A site that combines leucine-rich helical surface, exposed backbone and flanking charges poses a mixed chemical problem: a binder has to cover nonpolar side chains without stranding the polar groups beside them. Here the site belonged to a GYD domain-containing protein, and the binder was a helical miniprotein of 80 residues. All structures and binding outcomes were predictions, with no experimental measurements behind them.

Target sequence: MPRYIVTGCYTPSAMKAMIESPGDREAAARAIVEAAGGALESYYLTTGDSDFAIQVTIDDASSLLAGLLATGASGTVSNLKTVRAFTSDEFTAMQKKAGGIAKSYKAPGN

Starting binder: SRERERLRQALLRLLREQLAELERLMARGSDPIMAGNLYSIVEFAIDLVENEDFSIDELRRYRDVAEEIRRAIREVRRSQ

Here is the predicted structure of the unmutated complex.
């Protein structure tokens, strides 16, 4: 199942609303991701240029894009960014595949 | 297939046109939060279509989302 990391910031209005009505933001994120047909693998509030980082797995990339659009249009987040992510095991498999291709390559004149 | 590749290229043209429109809207300062989010979403969508091997059915679903993005871009344009 394809994996993605989504980062962004909460807008000032969203932060005000969360202070006035505190709630479980991980549960809220999970509900959105599950409605899109995915799974929320992790949720972190972060320091730095973003406020949150979530990890999502989902088979249908169009459903991910629809969820991102709904979220990005909601007025609750800004600076929204998404990347495709691979686990360490997936990267190891890629390294082994690349090494196999390199060994199989024959220079001209073979 | 030829149909798949034709659909893929048509989708890329649409998404690139959307990205260019968002660049113009961002330069004018129209709804900078929304325009910035849409720009990032369209940029990510282009990356997926360029680098993933989508079926015809997946590309059609992608096109439907691109139509929703077009509606959102119109809202940014109207927000002045």
């Amino acid at each position: 199942m394809p994996r993605y990391i989504v980062t962004g910031c909460y807008t000032p209005s969203a932060m005000k609303a969360m202070i006035e009505s505190p709630g479980d933001r991980e549960a809220a994120a999970r509900a959105i991701v599950e409605a899109a047909g995915g799974a929320l693998e992790s949720y972190y509030l972060t320091t730095g240029d973003s406020d949150f980082a979530i990890q999502v797995t989902i088979d249908d990339a169009s459903s991910l894009l629809a969820g991102l659009l709904a979220t990005g249009a909601s007025g609750t987040v800004s600076n929204l960014k998404t990347v495709r992510a691979f686990t360490s095991d997936e990267f190891t498999a890629m390294q082994k595949k690349a090494g196999g291709i390199a060994k199989s390559y024959k220079a001209p004149g073979n | 297939s030829r149909e798949r590749e034709r659909l893929r290229q048509a989708l890329l043209r649409l998404l690139r046109e959307q990205l260019a429109e968002l660049e113009r809207l961002m330069a004018r300062g129209s709804d900078p939060i929304m325009a910035g989010n849409l720009y990032s979403i369209v940029e990510f969508a282009i990356d997926l279509v360029e680098n993933e091997d989508f079926s015809i059915d997946e590309l059609r679903r992608y096109r439907d989302v691109a139509e929703e993005i077009r509606r959102a871009i119109r809202e940014v344009r109207r927000s002045q």

Each round mutated the template, meaning the best binder so far.

## Round 1: Glu52

Binder glutamate 52, a loop residue salt-bridged to target Arg84, was mutated to tryptophan. The predicted effect on binding was an impairment. Tryptophan lay against target Arg84 and Phe86, but this packing apparently did not repay the lost charge pair.

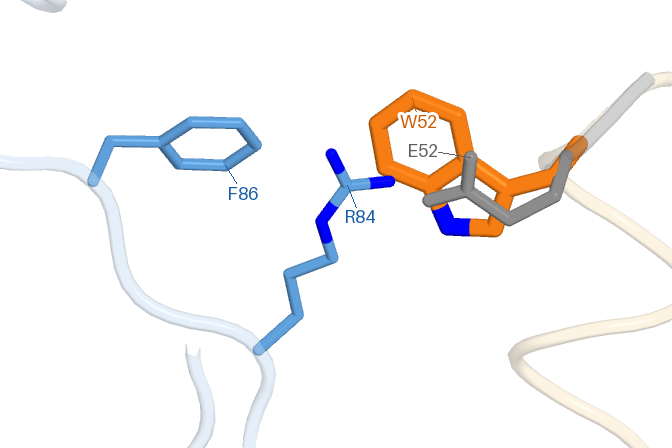
Glutamate 52 to tryptophan beside target Arg84 and Phe86, with the old side chain gray, the new one orange and target residues blue. Only one of the repeated predictions is pictured each time, with dashes for its possible hydrogen bonds; only those that persist from model to model count as bonds in the text.

## Round 2: Ile41 and Arg61

Isoleucine 41 to arginine was paired with arginine 61 to proline. Ile41 had touched target Leu68 and Leu80, and Arg61 had paired with target Asp60. Binding was expected to be far weaker than the template's. No reliable complex emerged; a charge among leucines or a proline within a helix could each have been responsible.

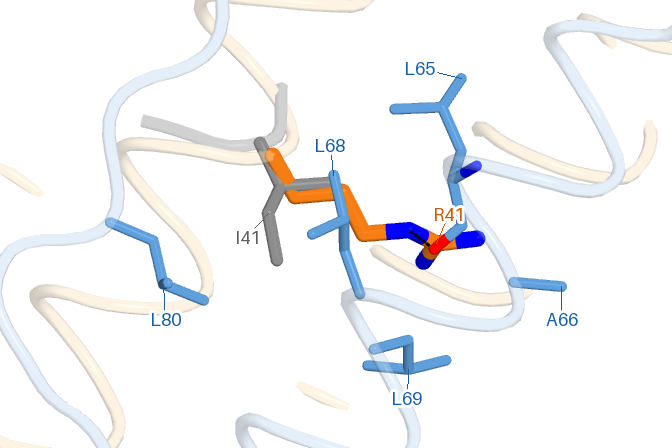
Isoleucine 41 to arginine, with target Leu65, Leu68, Leu69 and Leu80.

## Round 3: Asn37 and Tyr62

Asparagine 37 was mutated to leucine and tyrosine 62 to phenylalanine. Asn37 had hydrogen-bonded to the target backbone at Gly72, Val77, Asn79 and Leu80, while Tyr62 had touched target Ala61, Ser62 and Leu65. The variant was modelled as a worse binder than the template. Phe62 kept the same neighbors, whereas Leu37 rested on target Gly72 and Leu80 without hydrogen bonds. The missing amide was the likelier cause, although it was not isolated.

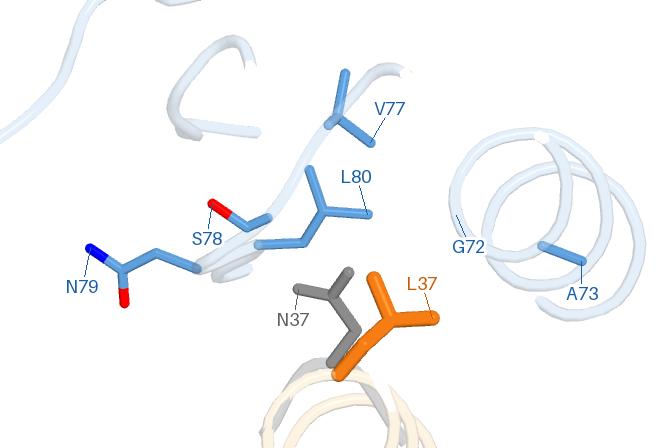
Asparagine 37 to leucine, with target Gly72, Val77, Asn79 and Leu80.

## Round 4: Asn37 and Ala45

Asparagine 37 to leucine, at the backbone-bonding position, was next combined with alanine 45 to valine, which replaced a contact with target Leu65. The variant was dropped, with far worse binding predicted. It could not be placed confidently. Valine may have compounded the loss of hydrogen bonds by crowding a space suited to alanine.

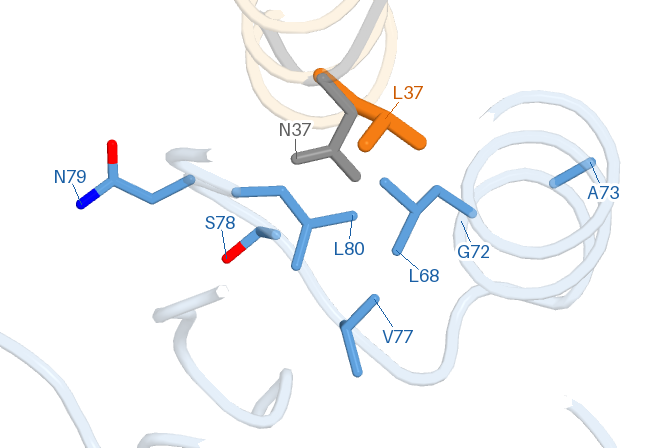
Asparagine 37 to leucine, with target Leu68, Gly72 and Val77 through Leu80.

## Round 5: Asn37

Asparagine 37 to phenylalanine changed only the residue bonded to the target backbone around Val77. A large impairment was predicted. The ring reached target Leu68, Leu69, Gly72, Val77 and Leu80, and binder Glu43 gained a salt bridge to target Lys81, while several other packing contacts disappeared. Nonpolar bulk seemed a poor substitute for the amide's hydrogen bonds.

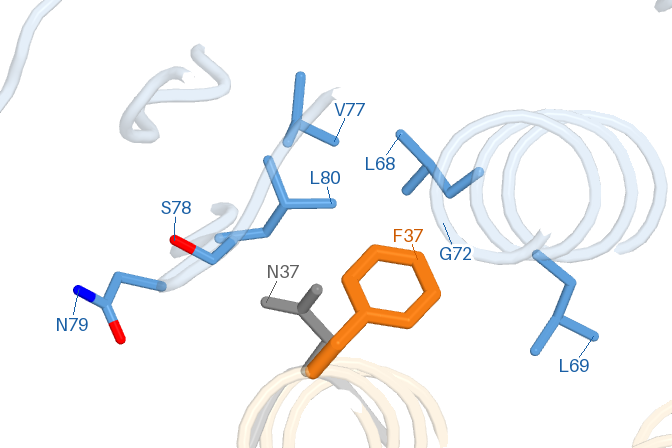
Asparagine 37 to phenylalanine among target Leu68, Leu69, Gly72, Val77 and Leu80.

## Round 6: Arg61

Arginine 61, the salt-bridge partner of target Asp60, was mutated to histidine. Expected binding was weaker than the template's. Histidine touched target Ser62 instead, and nearby packing shifted. Being shorter and mostly neutral, it probably could not sustain the charge pair.

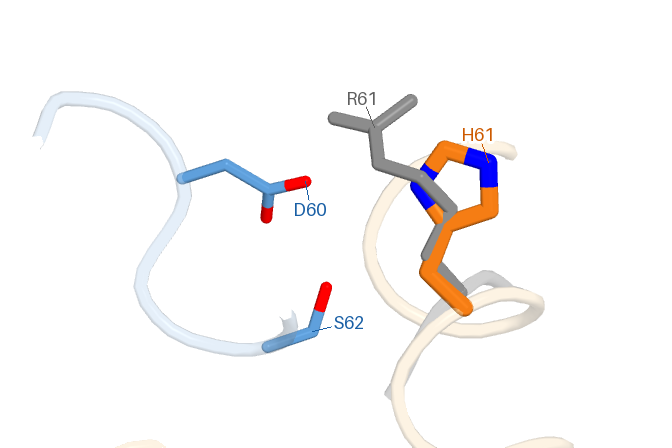
Arginine 61 to histidine, with target Asp60 and Ser62.

## Round 7: Met34 and Ile56

Methionine 34 to leucine accompanied isoleucine 56 to valine. Met34 had rested on target Ala73, while Ile56 had no persistent target contact. The variant was predicted to be a better binder and became the template. Leu34 still touched target Ala73 and Val56 stayed off the interface, so these contacts did not explain the gain, and neither mutation could be credited alone.

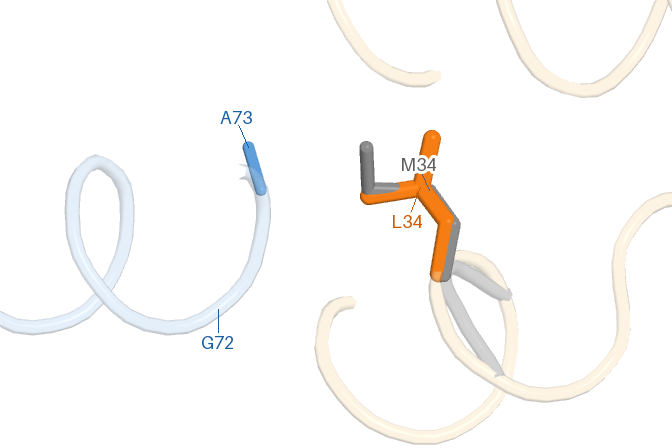
Methionine 34 to leucine, with target Gly72 and Ala73.

## Round 8: Phe44 and Tyr62

Phenylalanine 44 was mutated to isoleucine and tyrosine 62 to glutamate. Phe44 had spanned target Tyr4, Leu64, Leu65, Leu68, Thr82 and Val83; Tyr62, in this template, touched only target Leu65. The variant was kept as the new template, with better binding predicted.

Ile44 retained only target Thr82 and Val83, but binder Ile41 gained target Leu69 and binder Leu48 reached target Tyr4. Glu62 met target Ala61 and Ser62, hydrogen-bonding to the latter's backbone. A smaller residue at 44 may have let the helix settle differently, though the two mutations were not separated.

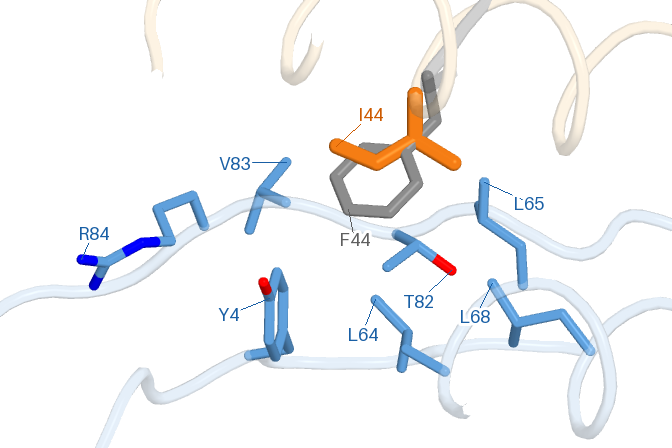
Phenylalanine 44 to isoleucine, with target Tyr4, Leu64, Leu65, Leu68, Thr82 and Val83.

## Round 9: Glu52

Glutamate 52, still paired with target Arg84, was mutated to tyrosine. The computed effect was a large impairment. Tyrosine lay against target Pro2 and Arg84. As with tryptophan, an aromatic contact had replaced the salt bridge, suggesting that the negative charge mattered.

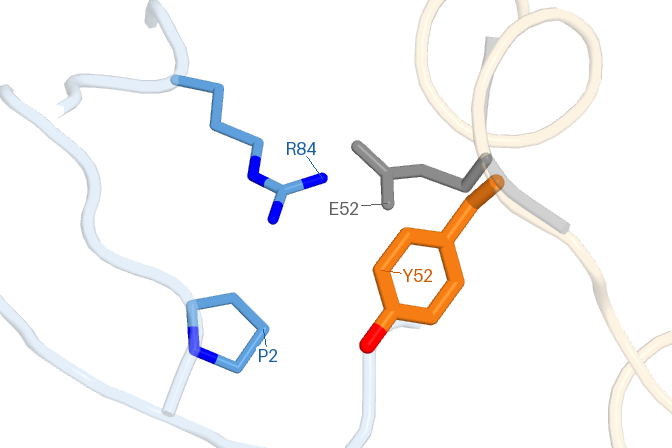
Glutamate 52 to tyrosine, with target Pro2 and Arg84.

## Round 10: Ala27 and Leu34

Alanine 27 to glycine was combined with leucine 34 to arginine. Only Leu34 had steadily touched the target, at Ala73. Binding was expected to be weaker than the template's. Neither new residue held a target contact, and binder Ile33 lost target Thr11. Arginine may have loosened this nonpolar edge, or glycine may have destabilized the first helix.

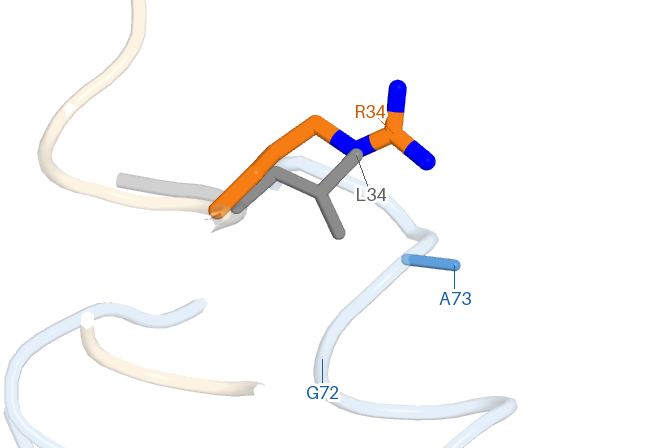
Leucine 34 to arginine, with target Gly72 and Ala73.

## Round 11: Ser40 and Ile41

Serine 40 was mutated to tyrosine and isoleucine 41 to leucine. Ser40 had hydrogen-bonded to the backbone of target Leu80, and Ile41 had touched target Leu68 and Leu69. The variant was modelled as a far worse binder than the template. Its placement was uncertain. Tyrosine was plausibly too large to reproduce serine's close bond, although leucine's different shape could also have contributed.

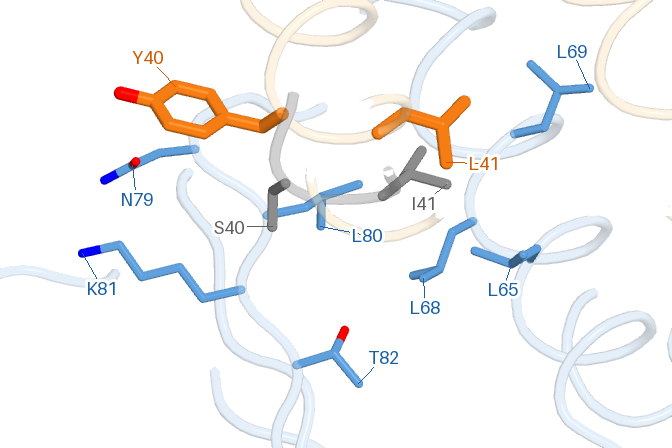
Serine 40 to tyrosine and isoleucine 41 to leucine, with target Leu68, Leu69, Leu80 and Lys81.

## Round 12: Ile44 and Leu48

Isoleucine 44 to tyrosine came with leucine 48 to valine. Ile44 had covered target Thr82 and Val83, and Leu48 target Tyr4. The variant was discarded, with much poorer binding predicted. No dependable binding geometry was found. Since phenylalanine had fitted at 44, burial of tyrosine's hydroxyl or valine's shorter reach may have mattered beyond the ring's bulk.

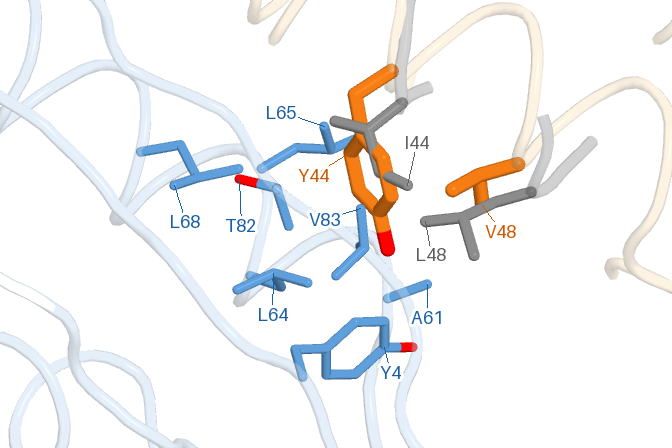
Isoleucine 44 to tyrosine and leucine 48 to valine, with target Tyr4, Leu65, Thr82 and Val83.

## Round 13: Ile33 and Ala45

Isoleucine 33 was mutated to arginine and alanine 45 to methionine. Ile33 had touched target Thr11 and Ser78, and Ala45 target Leu65. The prediction was a severe impairment. Contacts could not be assigned reliably. Crowding at 45 would fit both this result and round 4, but each involved a second mutation.

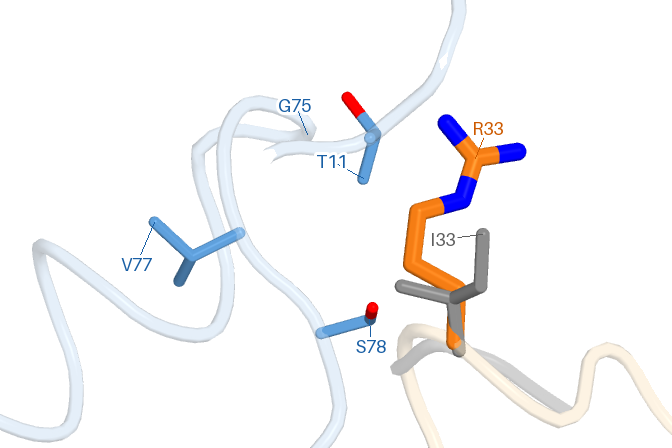
Isoleucine 33 to arginine, laid onto the template's pose beside target Thr11, Gly75, Val77 and Ser78.

## Round 14: Asn37 and Arg61

Asparagine 37 to methionine and arginine 61 to leucine replaced the partners of the target backbone and target Asp60, respectively. Expected binding fell far below the template's. No trustworthy arrangement was obtained, probably because neither nonpolar side chain could supply the original polar interactions.

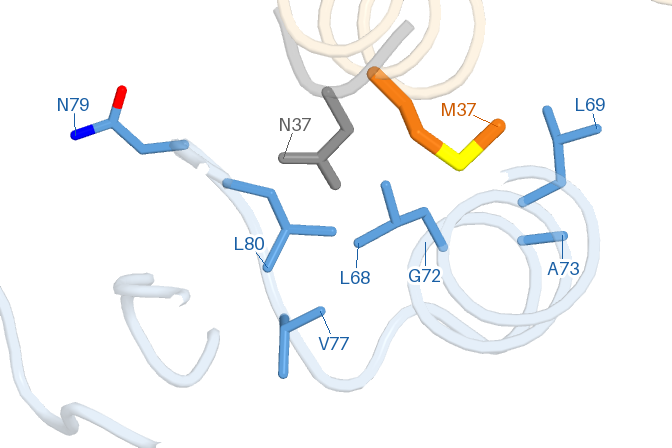
Asparagine 37 to methionine, with target Gly72, Val77, Asn79 and Leu80.

## Round 15: Ile41 and Glu62

Isoleucine 41 was mutated to valine and glutamate 62 to lysine. Ile41 had touched target Leu68 and Leu69; Glu62 had touched target Ala61 and bonded to the backbone of target Ser62. The variant was computed to be a worse binder than the template. Valine no longer reached target Leu69, and lysine still bonded to target Ser62, but not through its backbone. Either change could have been costly.

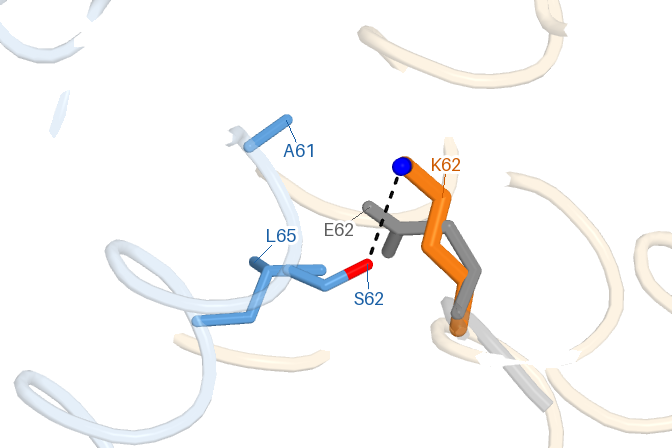
Glutamate 62 to lysine, with target Ala61, Ser62 and Leu65.

## Round 16: Glu62 and Ala72

Glutamate 62 to lysine, facing target Ala61 and Ser62, was now paired with alanine 72 to glycine. Ala72 had only grazed target Leu69. The variant was set aside, with worse binding predicted. Lysine made the same contacts as before, and binder Gly72 made no lasting ones. The repeat cast suspicion on lysine, although glycine could also have weakened the helix.

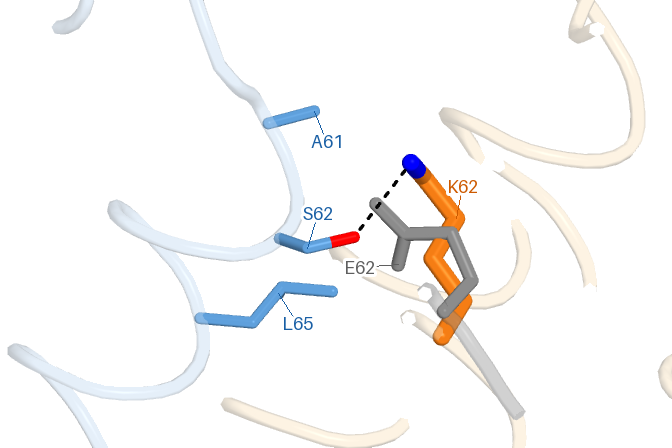
Glutamate 62 to lysine in this variant, beside target Ala61, Ser62 and Leu65.

## Round 17: Asn37 and Ile41

Asparagine 37 to leucine was combined with isoleucine 41 to tryptophan, altering the contacts with the target backbone and with target Leu68 and Leu69. A large impairment was computed. The binder found no well-defined position. Lost hydrogen bonds probably contributed, and tryptophan may have been too bulky.

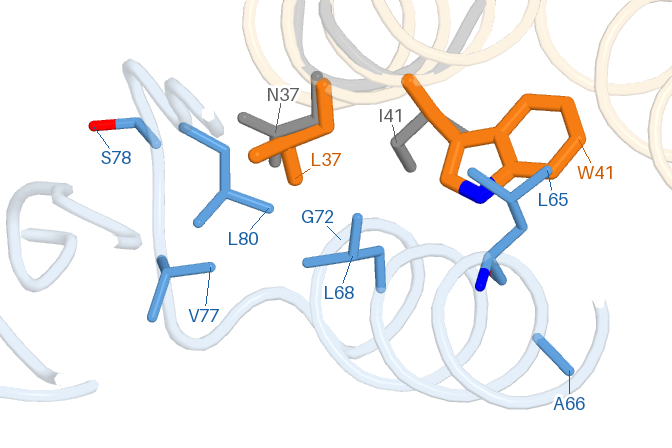
Asparagine 37 to leucine and isoleucine 41 to tryptophan, laid onto the template's pose near target Leu65, Leu68, Gly72 and Leu80.

## Round 18: Glu62

Glutamate 62, which touched target Ala61 and bonded to the backbone of target Ser62, was mutated to isoleucine. Binding was expected to be stronger than the template's, and the mutation was retained. Isoleucine settled against target Ser62 and Leu65, and binder Val65 regained a contact with target Ala66. Nonpolar packing here was apparently worth more than the hydrogen bond it replaced.

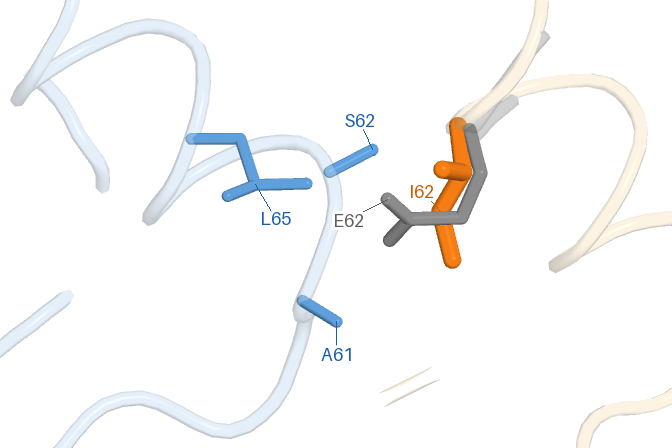
Glutamate 62 to isoleucine, with target Ala61, Ser62 and Leu65.

## The resulting design

The round 18 variant was the best overall and was predicted to bind far better than the starting design. It carried methionine 34 to leucine, phenylalanine 44 to isoleucine, isoleucine 56 to valine and, by way of glutamate, tyrosine 62 to isoleucine. Its interface was modelled with confidence.

Final binder: SRERERLRQALLRLLREQLAELERLMARGSDPILAGNLYSIVEIAIDLVENEDFSVDELRRIRDVAEEIRRAIREVRRSQ

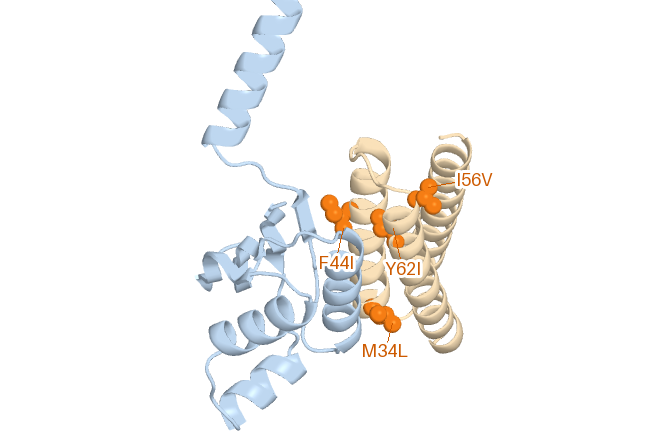
The final complex, with the target pale blue, the binder pale orange and side chains that differ from the start as orange spheres.

## What the predictions favored

The predictions favored polar anchors arranged around aliphatic packing. Binder Asn37 and Ser40 hydrogen-bonded to the target backbone, while binder Glu52 and Arg61 paired with target Arg84 and Asp60. Single mutations supported the amide at 37, the acid at 52 and the positive charge at 61; the case for a small hydroxyl at 40 rested on a double mutant.

Among the nonpolar positions, binder Ile41, Ala45, Ile62, Val65 and Ile69 covered the target's leucine-rich helix, binder Ile44 and Leu48 met its strands, and binder Ile33 and Leu34 lined the edge. Only isoleucine at 62 was shown to help on its own.

The choices to avoid were nonpolar replacements at 37 and aromatics at 52. Paired mutations also argued, less firmly, against arginine at 33, 34 or 41, lysine at 62, larger side chains at 40, 41, 44 or 45, and proline or glycine within the helices.